# Mutations in a minibinder against a Porphyromonas Mur ligase family protein

Target, a Mur ligase family protein from Porphyromonas sp. (possibly a single domain): MTLSTLLQGIAYTSPSDPALIAGCEITHITEDSRAVKPGTLFVALRGVHADGHRFVPAAIEAGARAVLVETLPEEQRADVAYIVVSSTAEVLGLTSSALHGHPSQAMQVVGVTGTNGKTTIATLLFRLFRAAGYRCGLLSTVCNYIEDEAVPATHTTPSAPELQALLARMQAAGCTHVFMEVSSHAMAQHRAAGVHFRGGIFTNLTR

Starting 67-residue binder: QKPKSFKEYEKRIKELAEKVGLKDITVELDEDNKQVFLRLGKDPKEMSDEQMKRFAELFKNLFELAQ

Predicted structure:
């Protein structure tokens, strides 16, 4: 998919040649400079402990020719597309969704959030809908499922690229419904990591 | 039978929830984005297994009717 196609509907600025943006083929998106390979769009996230912008040179050395940043580096290469956005975290989700053909728009995705009971409720809904004849996916901190196939969960919340790739696998497996644990913040904004929610459950009591 | 309006959805949901001992459930419908949200007015840890099962069935019925 070309970089210009990934960026459709996204507000950005760029000092780069428009022909470079239109011709740059993207096969992989990551915020981890250690995962960069040729065809990668590298996304510089601002984290609590580290600023991903410091790794832009390393990502380019590893083969990235397109980078998504909030701030331009002092030195720029003419053969690298630099895309400037107000929030690289938001655009990471949007571009990851676009790369996979927006899988959450093709399925009924239900988020479950709150301080207690997220895993229990998400799992119950998953089992209930499967028993009713729907093909379902589950995204949980305990284990992910594509129907009866267990897909190992890491000890961490999946990144937007990892999440969108898993949703694409669920779509390819014929899933029509997905139940997932989400943060309260993501649910209140009706999106998380580029995911389109069809429904949700808030388990927070009393406000 | 599919309710005609959001208020009919909310009324039906509250009636069904009350029958299983679940009060103060709120329904939020975002018609522009075709999104349906439900707030549980009780800590899930205070729910029996039967109440939790009935809650899941209630959500399923709401979700199917909203489609």
């Amino acid at each position: 998919m070309t970089l210009s196609t990934l960026l459709q509907g996204i507000a950005y600025t760029s000092p780069s040649d428009p022909a470079l943006i239109a011709g740059c083929e993207i096969t992989h998106i990551t915020e981890d400079s250690r995962a960069v390979k040729p065809g990668t769009l590298f996304v510089a996230l601002r984290g609590v402990h580290a600023d991903g912008h410091r790794f832009v040179p390393a990502a380019i050395e590893a083969g990235a020719r397109a980078v998504l940043v909030e701030t331009l580096p002092e030195e720029q290469r003419a053969d690298v597309a630099y895309i400037v956005v107000s929030s690289t975290a938001e655009v990471l989700g949007l571009t990851s969704s676009a790369l996979h053909g927006h899988p959450s728009q093709a399925m009924q995705v239900v988020g479950v959030t709150g301080t207690n009971g997220k895993t229990t409720i998400a799992t119950l809904l998953f089992r209930l809908f499967r028993a009713a004849g729907y093909r379902c996916g589950l995204l949980s901190t305990v284990c992910n499922y594509i129907e009866d196939e267990a897909v190992p969960a890491t000890h961490t919340t999946p990144s937007a690229p990892e999440l969108q790739a898993l949703l694409a696998r669920m779509q390819a497996a014929g899933c029509t419904h997905v139940f997932m644990e989400v943060s309260s913040h993501a649910m209140a904004q009706h999106r998380a990591a580029g995911v389109h929610f069809r429904g949700g459950i808030f388990t927070n009591l009393t406000r | 039978q599919k309710p005609k309006s959001f208020k009919e959805y909310e009324k039906r949901i509250k009636e069904l929830a009350e029958k299983v001992g679940l009060k103060d459930i709120t329904v939020e419908l975002d018609e522009d984005n075709k999104q349906v949200f439900l707030r549980l007015g009780k800590d899930p840890k205070e729910m029996s297994d039967e109440q939790m099962k009935r809650f899941a069935e209630l959500f399923k019925n709401l979700f199917e009717l909203a489609q």

The site comprised a target strand (G199–F202), a largely hydrophobic helical surface (including I121, L124, L125, L128 and F129) and neighbouring loops. The binder's second strand paired with the target strand, while its second helix covered the hydrophobic surface. All structures and outcomes here are computed predictions, unconfirmed by experiment.

Mutations refer to the binder. Each trial was built on, and compared with, the baseline, meaning the best design up to that point.

## Y9L/K53M

Y9L/K53M ranked better and became the baseline. Position 9, in the first helix, made no persistent target contact as either residue. In the second helix, K53 had also made none, whereas M53 rested against target L124. A nonpolar chain plausibly suited that leucine, although neither mutation was tested alone.

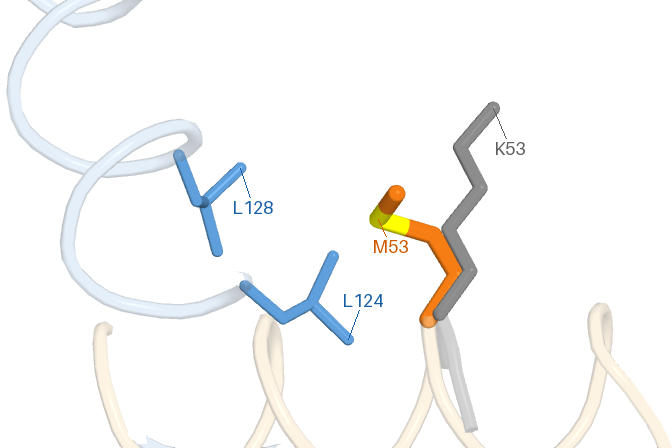
K53M near target L124 and L128, with the old side chain gray, the new one orange and target residues blue. Only one of the repeated predictions is pictured each time, with dashes for its possible hydrogen bonds; the text follows the consensus of the predictions, so the two can differ.

## F37I/A56G

F37I/A56G ranked worse and was dropped. On the pairing strand, F37 had spanned target M187, H190, G199, G200 and F202; the smaller I37 reached only F202. In the second helix, A56 had leaned on target L124, while G56 merely grazed the nearby leucines. Both mutations removed nonpolar surface, and glycine may also have loosened the helix.

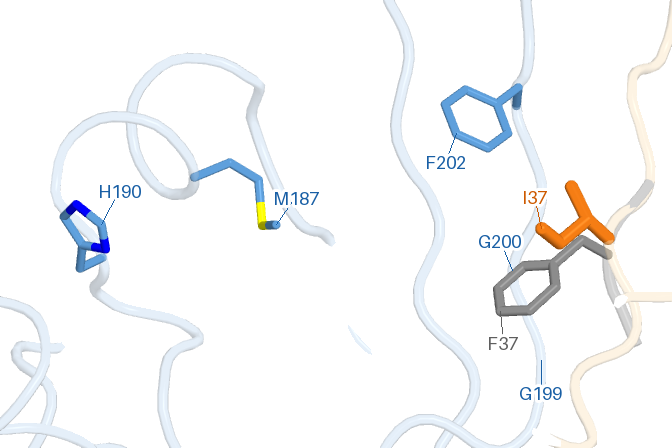
F37I beside target M187, H190, G199, G200 and F202.

## V36I/E64M

V36I/E64M ranked worse and was discarded. I36 preserved the strand's backbone hydrogen bonds to target R198 and G200. Late in the second helix, M64 exchanged the glutamate's hydrogen bond to target Y134 for nonpolar contact with F129 and Y134, possibly a poor trade.

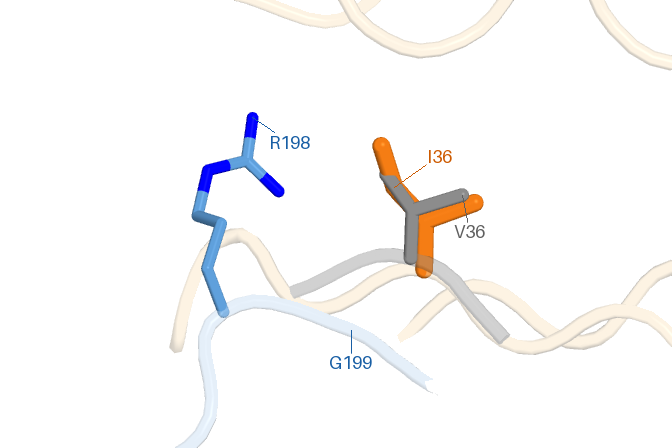
V36I next to target R198 and G199.

## V36I/E64K

The baseline also stood against V36I/E64K, which ranked worse. I36 again kept its backbone bonds and now lay against target R198, while K64 had no lasting target contact. Both position 64 variants had lost the Y134 hydrogen bond, but both also carried V36I, leaving the cause unresolved.

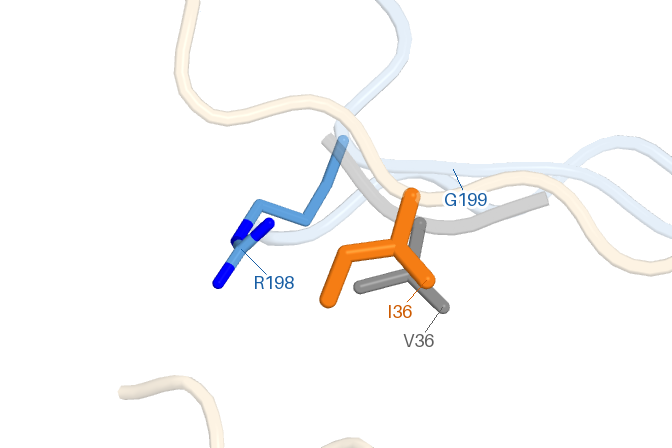
V36I, from the E64K variant, with target R198 and G199.

## P3A/F63M

P3A/F63M ranked better and was carried forward. Position 3, in a loop, stayed clear of the target. In the second helix, M63 retained the phenylalanine's contacts with target Q108, V110, F129 and R198 but not H177, and binder Q35 gained a hydrogen bond to target H190. Flexible methionine may have fitted more easily than a rigid ring, though a contribution from P3A could not be excluded.

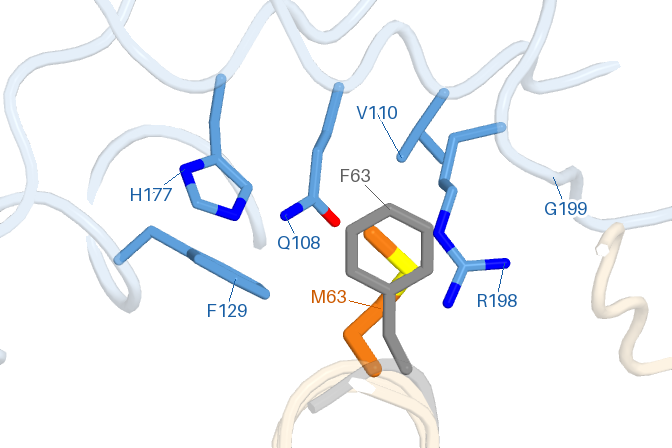
F63M among target Q108, V110, F129, H177, R198 and G199.

## E28S/L40I

E28S/L40I ranked far worse and was rejected. On the binder's first strand, S28 lost the glutamate's salt bridge to target R207. On the pairing strand, I40 kept the backbone bond to target F202 and added one to N204. The missing charge pair, or isoleucine's branching close to the backbone, may have outweighed that gain.

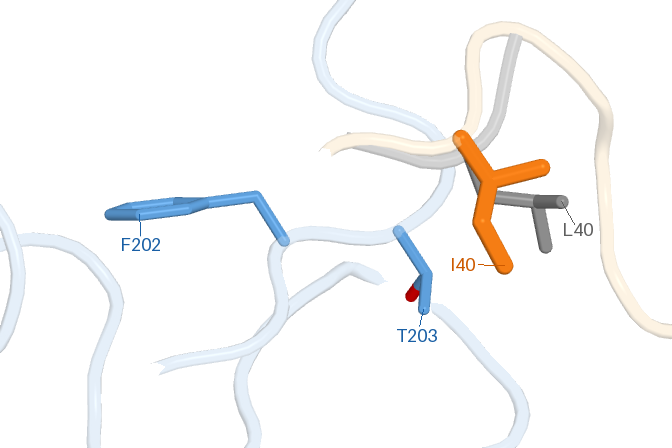
L40I alongside target F202 and T203.

## L38I/F59H

L38I/F59H ranked far worse and was not kept. The variant could not be placed reliably on the target, so its contacts were unknown. In the baseline, L38 had formed backbone bonds with target G200 and F202, and helix residue F59 had nestled among V110, L125, G200 and I201. Polar histidine was probably ill suited there, though L38I may also have mattered.

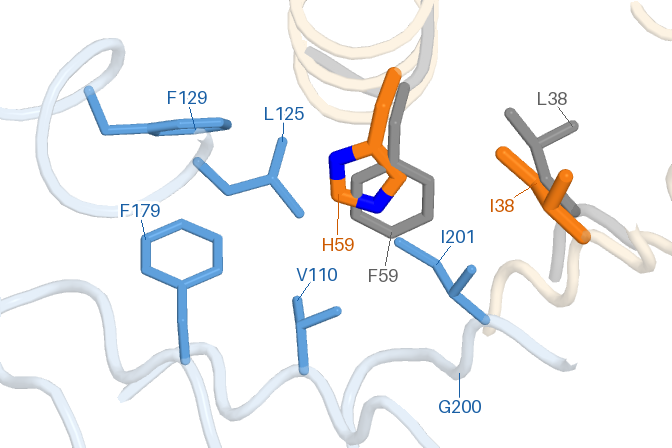
F59H and L38I with target V110, L125, F129, F179, G200 and I201.

## E28Q/K34M

E28Q/K34M ranked worse, leaving the baseline unchanged. M34, at the start of the pairing strand, kept the backbone hydrogen bond to target R198. Neutral Q28, like serine before it, lost the R207 salt bridge, suggesting that the negative charge was useful.

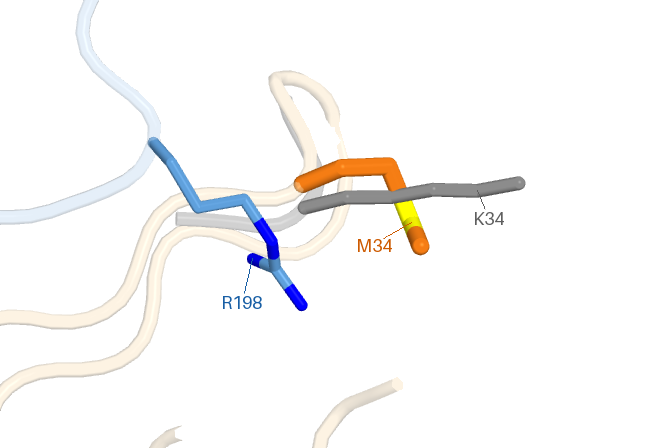
K34M beside target R198.

## M52Q/M63K

M52Q/M63K ranked far worse and was set aside, with its position on the target uncertain. In the baseline's second helix, M52 had touched target I121, and M63 had sat against Q108, V110, F129 and R198. Polar replacements likely matched these mostly nonpolar surfaces poorly, and lysine could have been repelled by R198.

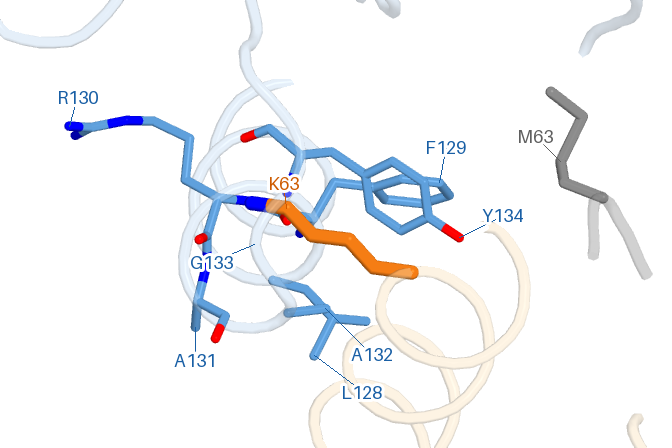
M63K, with the variant superimposed on the baseline pose, near target L128–Y134.

## M52L/F55L

M52L/F55L ranked better and replaced the baseline. In the second helix, L52 only brushed target T120, I121 and L124, while L55 kept the phenylalanine's contact with I201. Binder P44 gained contact with target I121, A56 shifted from L124 to L125, and M53 left L124. The leucines may together have let the helix settle more favorably.

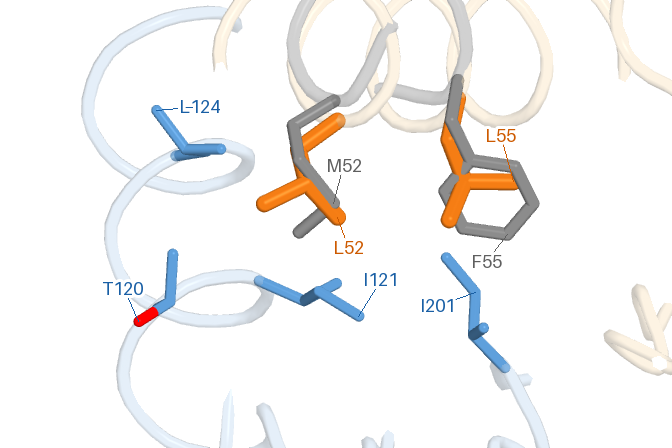
M52L and F55L facing target T120, I121, L124 and I201.

## D32K/K34G

D32K/K34G ranked about the same and was not adopted. Loop position 32 had no sustained target contact with either charge. G34 still hydrogen-bonded to target R198 through its backbone, an interaction that needs no side chain.

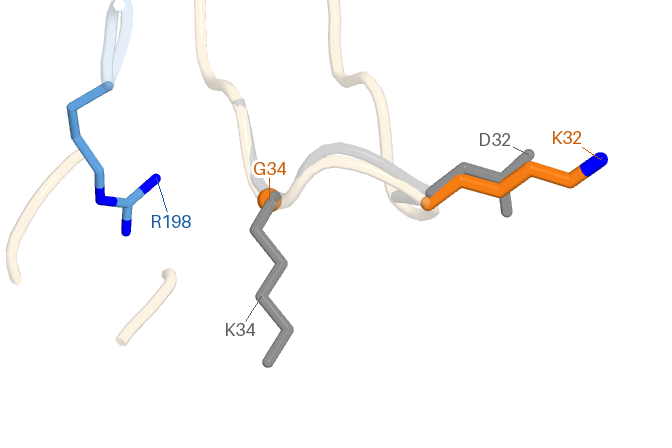
K34G and D32K, shown with target R198.

## L38Y/K60L

L38Y/K60L ranked far worse and was dropped. No dependable arrangement of the complex emerged. In the baseline, L38 had sat in the middle of the strand pairing, and helix residue K60 had lain across target L128 and F129. Leucine might have seemed suited to that surface, but its effect could not be separated from the bulky tyrosine's.

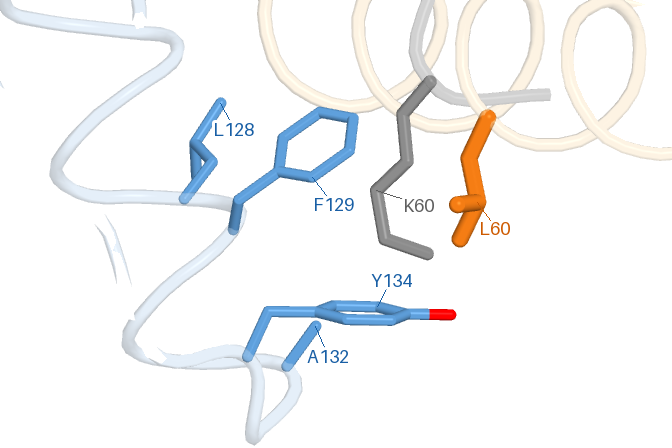
K60L near target L128, F129, A132 and Y134.

## A56P/A66P

A56P/A66P ranked far worse and was discarded. P56 extended the alanine's contact with target L125 to L128 and F129, while P66 lost a faint contact with R198. Binder K60 and M63 lost contact with target L128 and F129, respectively. Proline lacks the amide hydrogen that helices rely on, so the second helix was plausibly strained.

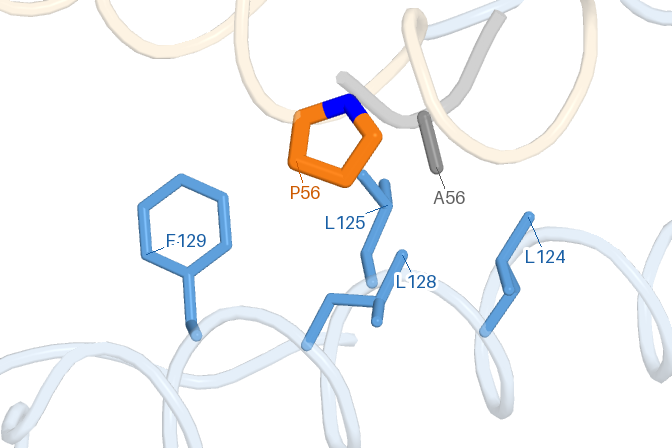
A56P against target L124, L125, L128 and F129.

## L38Y/A66M

L38Y/A66M ranked far worse, and the baseline stayed. Y38 preserved the backbone bonds to target G200 and F202 and added contact with I201. M66, like alanine, scarcely reached target R198. Binder A56 moved from target L125 to L124 and F59 lost G200, hinting that the tyrosine displaced the helix.

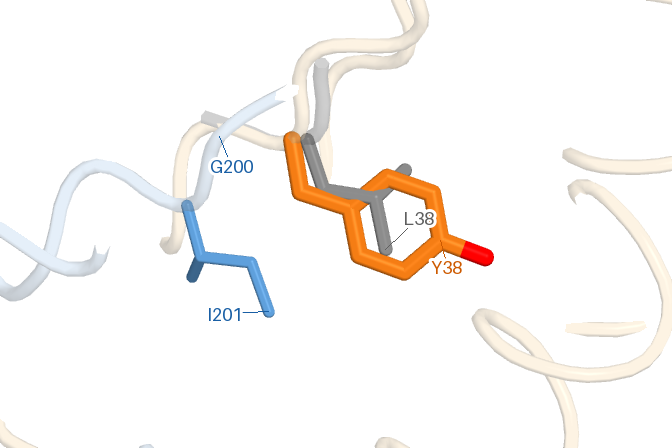
L38Y beside target G200 and I201.

## L52E/E64Q

L52E/E64Q ranked far worse and was rejected. E52 pressed against target T120 and I121, placing a charge by a nonpolar surface that leucine had only skimmed. The adjacent binder loop lost D43's hydrogen bond to target N116 and P44's contacts with G117 and I121. Q64 kept only a marginal contact with target Y134 in place of the hydrogen bond. Either mutation could have been responsible.

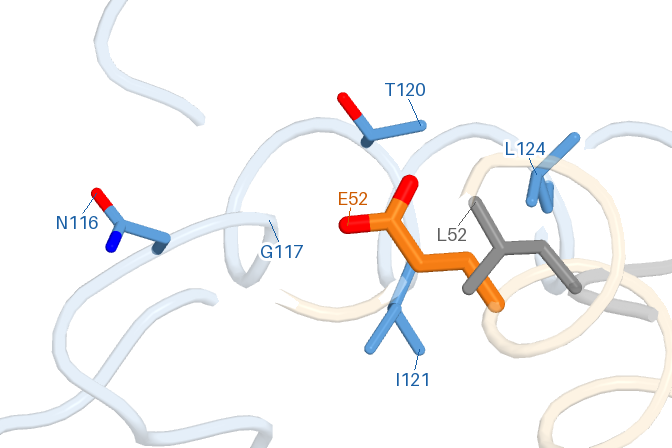
L52E near target N116, G117, T120, I121 and L124.

## L38Y/L55F

L38Y/L55F ranked far worse and was not retained. Y38 kept its backbone bonds, and the restored F55 touched target I121 as well as I201. Binder A56 and F59 again lost target L125 and G200, respectively, and M63 lost V110. Every L38Y variant had ranked far worse, whatever the accompanying mutation, which implicated the tyrosine's bulk or polar hydroxyl.

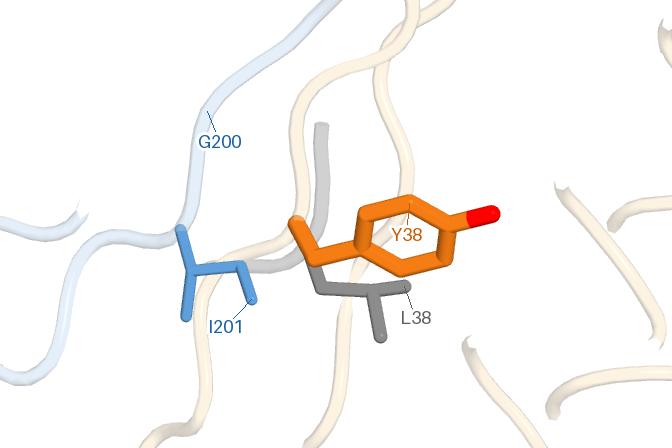
L38Y, from the L55F variant, with target G200 and I201.

## Final design

The best design carried P3A/Y9L/M52L/K53M/F55L/F63M. It ranked far better than the start, and its interface was predicted with confidence.

Final sequence: QKAKSFKELEKRIKELAEKVGLKDITVELDEDNKQVFLRLGKDPKEMSDEQLMRLAELFKNLMELAQ

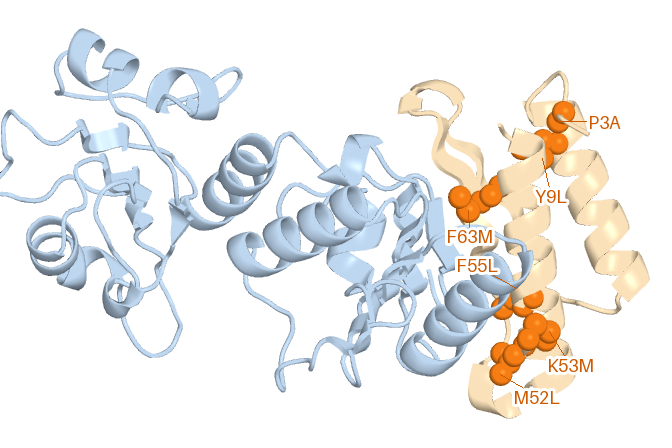
The final complex, with the target pale blue, the binder pale orange and side chains that differ from the start as orange spheres.

## What the predictions favored

The predictions favored backbone pairing of binder V36, L38 and L40 with target R198, G200 and F202. Along that strand, they favored an aromatic residue at 37 to cover target M187 and F202, and leucine at 38 and 40. The binder's D43–K45 loop met target N116, while positions 32 and 34 appeared tolerant of change.

On the second helix, the preferred side chains were nonpolar: leucine at 52 and 55 near target I121 and I201, alanine at 56 against L125, phenylalanine at 59 among V110, L125 and I201, and methionine at 63 by V110 and F129. Binder K60 lay across target L128 and F129. Glutamate was favored at 64, for its hydrogen bond to target Y134, and at 28, which had paired with target R207 in earlier baselines.

The predictions disfavored tyrosine at 38, polar residues at 52, 59 or 63, glycine or proline at 56, and isoleucine at 36, 37, 38 or 40. Because mutations were always made in pairs, these single-position preferences remained inferences.